Target, Roundabout 1 from Desmophyllum pertusum (possibly a single domain): MAVPPQFTETLDRVIKVTYNSVASISCRVFGFPAPTIVWSRGLVSLPQGRTTITNGTLNISNFSPQDSGTYQCKATNKLGYVRALTTLIYAKPGKNQ

Starting antibody Fv, heavy and light variable domains: VH: QVQLVQSGAEVKKPGSSVKVSCKASGYTFTRYSMHWVRQAPGQGLEWIGYIIPRNGATEYNQKFKDKATITADESTNTAYMELSSLRSEDTAVYYCARLDDGFAYWGQGTLVTVSS VL: DIQMTQSPSTLSASVGDRVTITCSASSSVEYYHWYQQKPGKAPKLLIYTVDILQSGVPARFSGSGSGTEFTLTISSLQPDDFATYYCHQTDDTPLTFGQGTKVEVK

Numbering runs sequentially along each chain. Antibody residues are marked heavy or light, and all others belong to the target. Every structure and binding change here is calculated from a model, and none is measured.

The site combines a loop, bearing Arg41, Leu43 and Val44, with strands bearing Thr70, Arg83, Leu85 and Thr87. At the start, heavy Leu99 and light Leu95 rest against Leu43, while heavy Asp101, light Tyr31 and light Thr49 hydrogen-bond to Thr70. Salt bridges join light Glu30 to Arg83, light Asp51 to Arg13, and heavy Arg31 to Asp67. This design is the initial baseline.

The first round combines light p.Tyr31Leu, p.Asp51Ala and p.Ile52Phe, and computed binding goes down sharply. Leucine cannot supply the tyrosine's hydrogen bond to the Thr70 backbone, alanine cannot pair with Arg13, and phenylalanine puts a ring where isoleucine packed against Thr87. The variant has no reliable pose, and no single mutation can be blamed. The baseline stays.

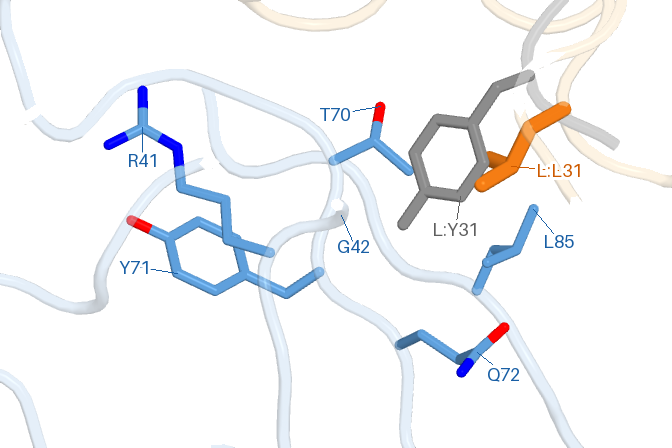
Light p.Tyr31Leu near target Gly42, Thr70 and Leu85, with the old side chain gray, the new one orange and target residues blue. In every panel, a dashed line is a polar contact in that particular model; some don't hold up in repeat predictions, and the text doesn't count them.

Heavy p.Thr28Ser, in CDR-H1, leaves computed binding about the same. Threonine only grazes Gln66, and serine makes no lasting contact, so the missing methyl group seems to matter little. The mutation is not kept.

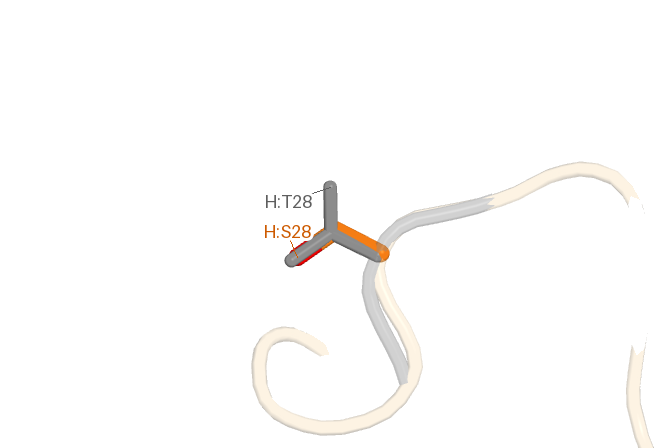
Heavy p.Thr28Ser, with the old binder laid onto the new pose and no target residue close enough to draw.

Together, light p.Thr49Leu, p.Asp51Pro and p.Leu95Asp are strongly disfavored by the calculation. They remove a hydroxyl at Thr70, remove the charge facing Arg13, and place a carboxylate where leucine met the nonpolar Leu43. Any of these could be costly, but no dependable pose emerges to distinguish them. All three are discarded.

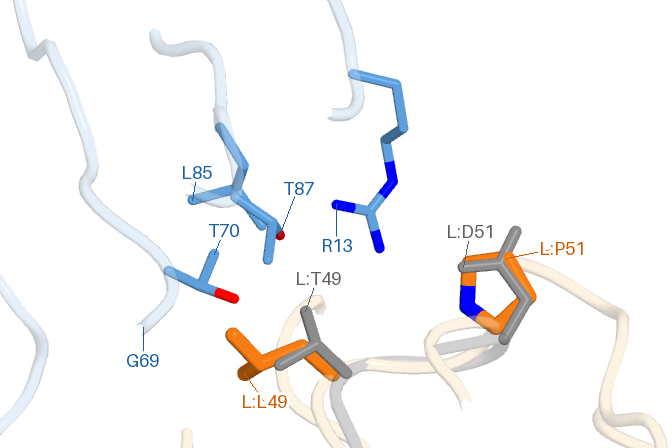
Light p.Thr49Leu and p.Asp51Pro laid onto the earlier pose, near target Arg13, Thr70 and Thr87.

With heavy p.Thr28Gln, the modelled interaction is essentially unchanged. The longer amide finds no steady partner, and light Tyr31 loses its bond to the Thr70 backbone without evident cost. Like serine, glutamine suggests that heavy position 28 contributes little, and threonine remains.

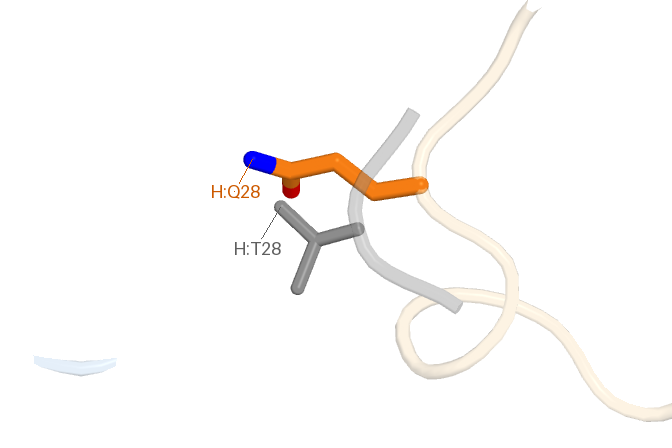
Heavy p.Thr28Gln, with no target residue close enough to draw.

Light p.Leu95His, in CDR-L3, is predicted to weaken binding. The original leucine packs against Leu43, whereas the histidine variant cannot be placed with confidence. A polar imidazole is plausibly a poorer partner for that aliphatic side chain. The baseline keeps leucine.

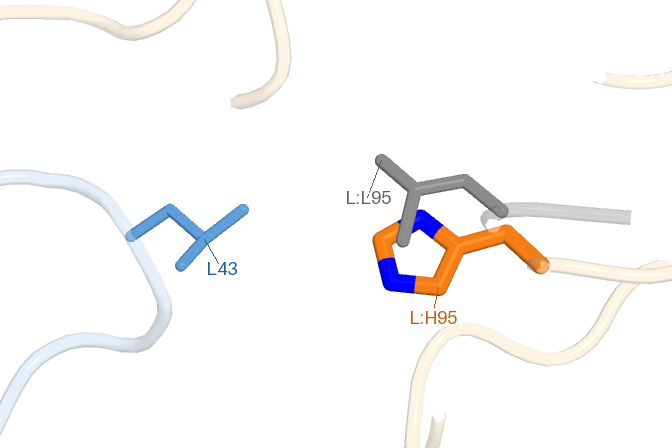
Light p.Leu95His beside target Leu43.

Next comes light p.Val50Ile in CDR-L2, and computed binding goes up. Neither side chain holds a steady contact with the target, although light Glu30 gains a hydrogen bond to Gln72. The extra carbon may adjust how the neighboring loops sit, but the contacts offer no direct explanation. This variant becomes the baseline.

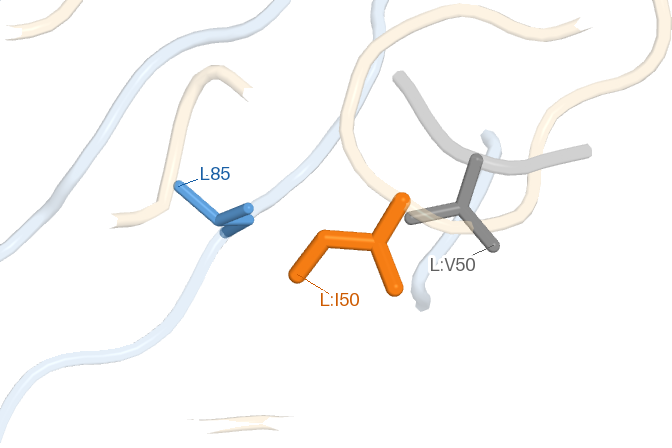
Light p.Val50Ile with target Leu85.

Pairing heavy p.Ile52Leu with light p.Thr90Asn makes the modelled interaction stronger. Heavy Leu52, in CDR-H2, now brushes Leu43, while light position 90 gives up its faint contact with that residue. Heavy Ser33 comes to pack on Leu43, and heavy Arg31 forms hydrogen bonds with the Ser45 backbone. In exchange, hydrogen bonds are lost from heavy Asp101 to Thr70, light Glu30 to Gln72, and light Tyr31 to the Gly42 backbone. A closer fit of CDR-H1 to the target loop may explain the gain, which cannot be assigned to either mutation alone. Both are carried forward.

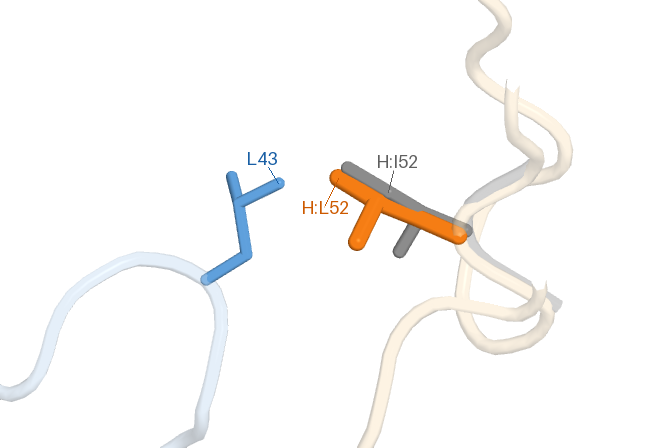
Heavy p.Ile52Leu near target Leu43, with the old binder laid onto the new pose.

Heavy p.Ala57Lys is predicted to impair binding. This CDR-H2 position has no stable target contact before or after. Heavy Tyr32 gains a bond to the Gln66 backbone, but heavy Ser33 loses its packing on Leu43. The effect appears indirect, and alanine is retained.

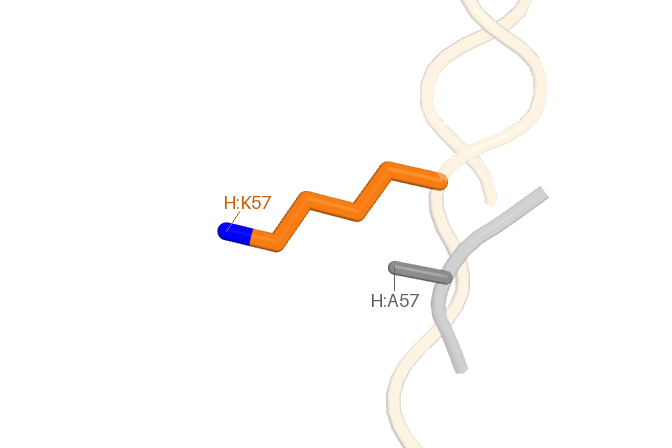
Heavy p.Ala57Lys, with no target residue near enough to be shown.

When heavy p.Leu99Phe and p.Asp100Trp enter CDR-H3 together, computed binding falls steeply. In the baseline, heavy Leu99 lightly touches Leu43 and Val44, and heavy Asp100 lightly touches Arg41 and Val44. The variant yields no trustworthy pose. Two aromatic rings may crowd the target loop, and losing an acid near Arg41 could add to the cost. Neither mutation is kept.

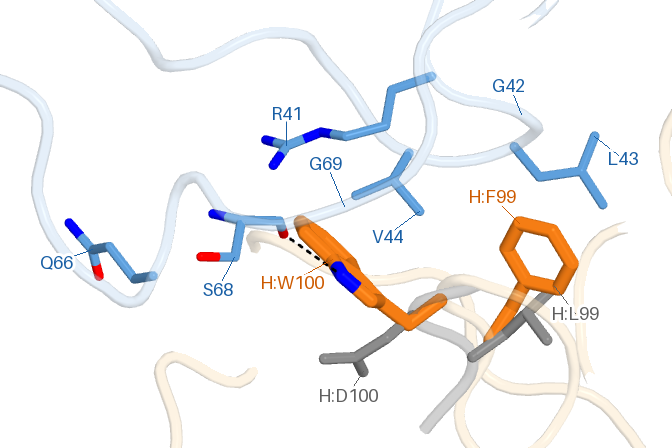
Heavy p.Leu99Phe and p.Asp100Trp near target Arg41, Leu43 and Val44.

Heavy p.His35Tyr, in CDR-H1, is disfavored by the calculation. Tyrosine, like histidine, only skims Leu43. Light Tyr31 gains contacts with Gly42 and light Glu30 bonds to Gln72, but heavy Arg31 loses its bonds to Ser45 and heavy Ser33 leaves Leu43. The larger ring seems to shift the fit at the heavy chain's expense. Histidine stays.

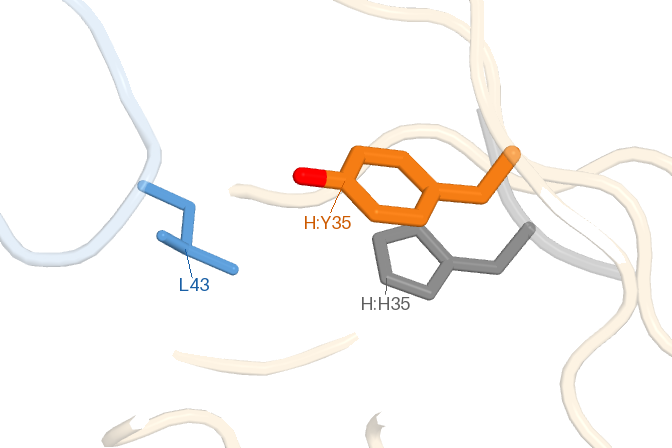
Heavy p.His35Tyr beside target Leu43.

Light p.Leu95Trp is predicted to strengthen binding. In the current baseline, the leucine no longer holds a steady target contact, and tryptophan restores packing on Leu43. The indole probably spans the gap with a broad nonpolar face, which the smaller, more polar histidine tried earlier lacks. Tryptophan joins the baseline.

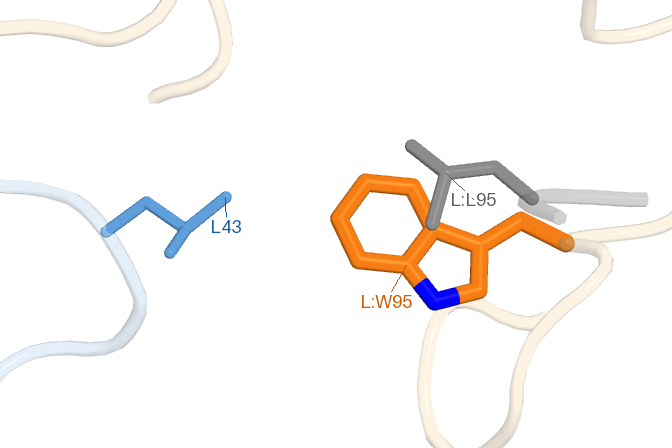
Light p.Leu95Trp beside target Leu43.

Heavy p.His35Tyr is tried again, now alongside light Trp95, and the modelled interaction gets much weaker. Histidine's marginal contact with Leu43 gives way to a complex with no reliable pose. Tyrosine is thus disfavored in both backgrounds, and the tryptophan may leave it even less room. The baseline is unchanged.

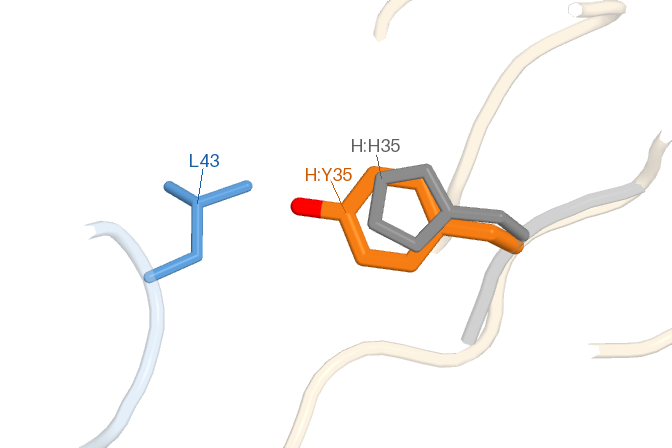
Heavy p.His35Tyr near target Leu43, with the variant laid onto the earlier pose.

Light p.Ile52Leu, in CDR-L2, is predicted to impair binding severely. Isoleucine packs against both Thr87 and Ile89, while leucine keeps only Thr87, and the salt bridge from light Glu30 to Arg83 also disappears. Because the two side chains are isomers, shape is the likely cause: branching at the beta carbon appears to suit this strand surface. Isoleucine is retained.

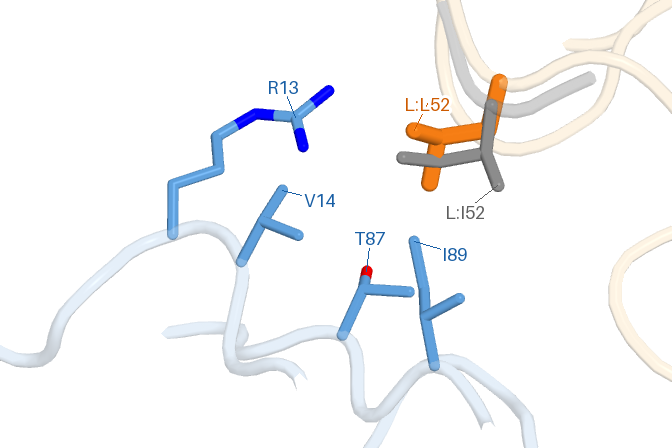
Light p.Ile52Leu among target Arg13, Val14, Thr87 and Ile89.

The next round joins heavy p.Tyr50Leu with light p.Tyr31Trp and p.Trp95Phe, and computed binding drops a long way. The antibody adopts a different pose. Heavy position 50 moves from Leu43 to Val14, and light position 95 from Leu43 to Thr87. Light Trp31 lies against Gly42, Thr70, Gln72 and Leu85, bonding to the Thr70 backbone where tyrosine bonded to Gln72. Those broader contacts apparently fail to offset the departure from Leu43, though the individual effects are unresolved. The set is dropped.

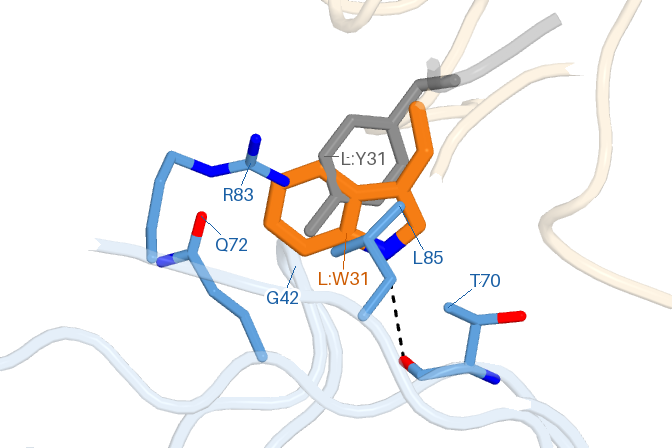
Light p.Tyr31Trp near target Gly42, Thr70, Gln72, Arg83 and Leu85.

Heavy p.Pro53Ile, combined with light p.Asp51Ser and p.Asp92Glu, is favored by the calculation. Only light position 51 holds a steady target contact, trading its salt bridge with Arg13 for a hydrogen bond. Elsewhere, light Tyr31 gains packing on Arg83, while heavy Arg31 loses its packing on Val44 and its salt bridge with Asp67. These exchanges do not clearly explain the gain or single out a mutation, but they show that an acid facing Arg13 is dispensable in this background. All three enter the baseline.

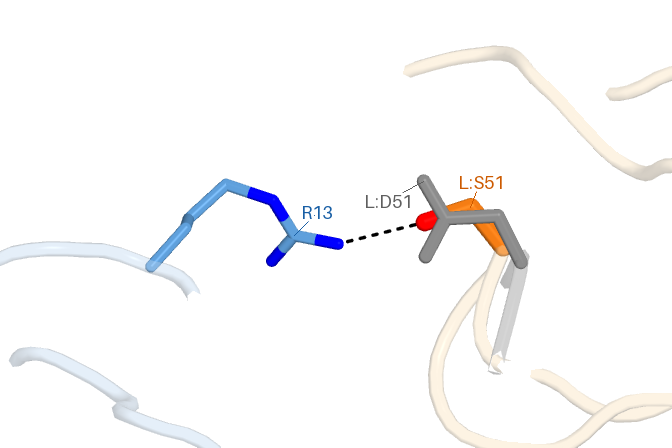
Light p.Asp51Ser beside target Arg13.

That baseline is the best design overall, with a confidently modelled interface and predicted binding far stronger than at the start. It carries heavy p.Ile52Leu and p.Pro53Ile, and light p.Val50Ile, p.Asp51Ser, p.Thr90Asn, p.Asp92Glu and p.Leu95Trp.

Final sequence: VH: QVQLVQSGAEVKKPGSSVKVSCKASGYTFTRYSMHWVRQAPGQGLEWIGYILIRNGATEYNQKFKDKATITADESTNTAYMELSSLRSEDTAVYYCARLDDGFAYWGQGTLVTVSS VL: DIQMTQSPSTLSASVGDRVTITCSASSSVEYYHWYQQKPGKAPKLLIYTISILQSGVPARFSGSGSGTEFTLTISSLQPDDFATYYCHQNDETPWTFGQGTKVEVK

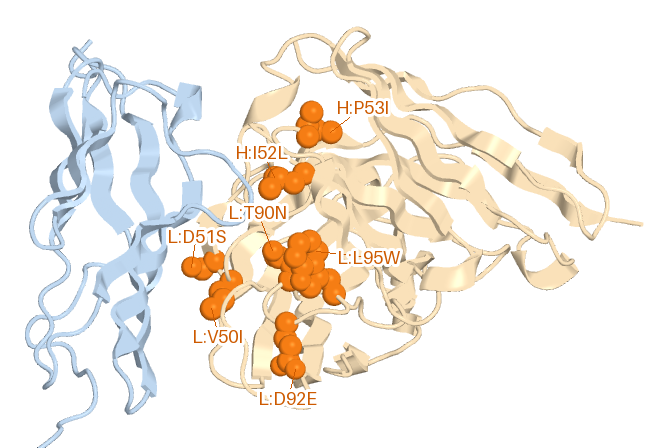
The final complex, with the target pale blue, the binder pale orange and side chains that differ from the start as orange spheres.

For this target, the predictions favor close, uncharged packing around Leu43, provided by heavy Ser33, Tyr50 and Leu99 and a large aromatic at light position 95. Along the same loop, heavy Tyr32 covers Val44 and heavy Arg31 bonds to the Ser45 backbone. On the strands, they favor beta-branched light Ile52 against Thr87 and Ile89, with light Tyr48 also on Thr87.

The favored design meets the polar residues with complementary groups. Heavy Asp101 pairs with Arg41 and bonds to the Thr70 backbone, light Glu30 and Asp91 pair with Arg83, and hydroxyl-bearing light Tyr31, Thr49 and Ser51 hydrogen-bond to Gln72, Thr70 and Arg13, respectively. Most of these roles are read from the model and were not tested singly.

The predictions argue against histidine at light 95, leucine at light 52, tyrosine at heavy 35 and lysine at heavy 57. They also disfavor enlarging heavy 99 and 100 together, and the combinations that strip polar groups from light positions 31, 49 and 51.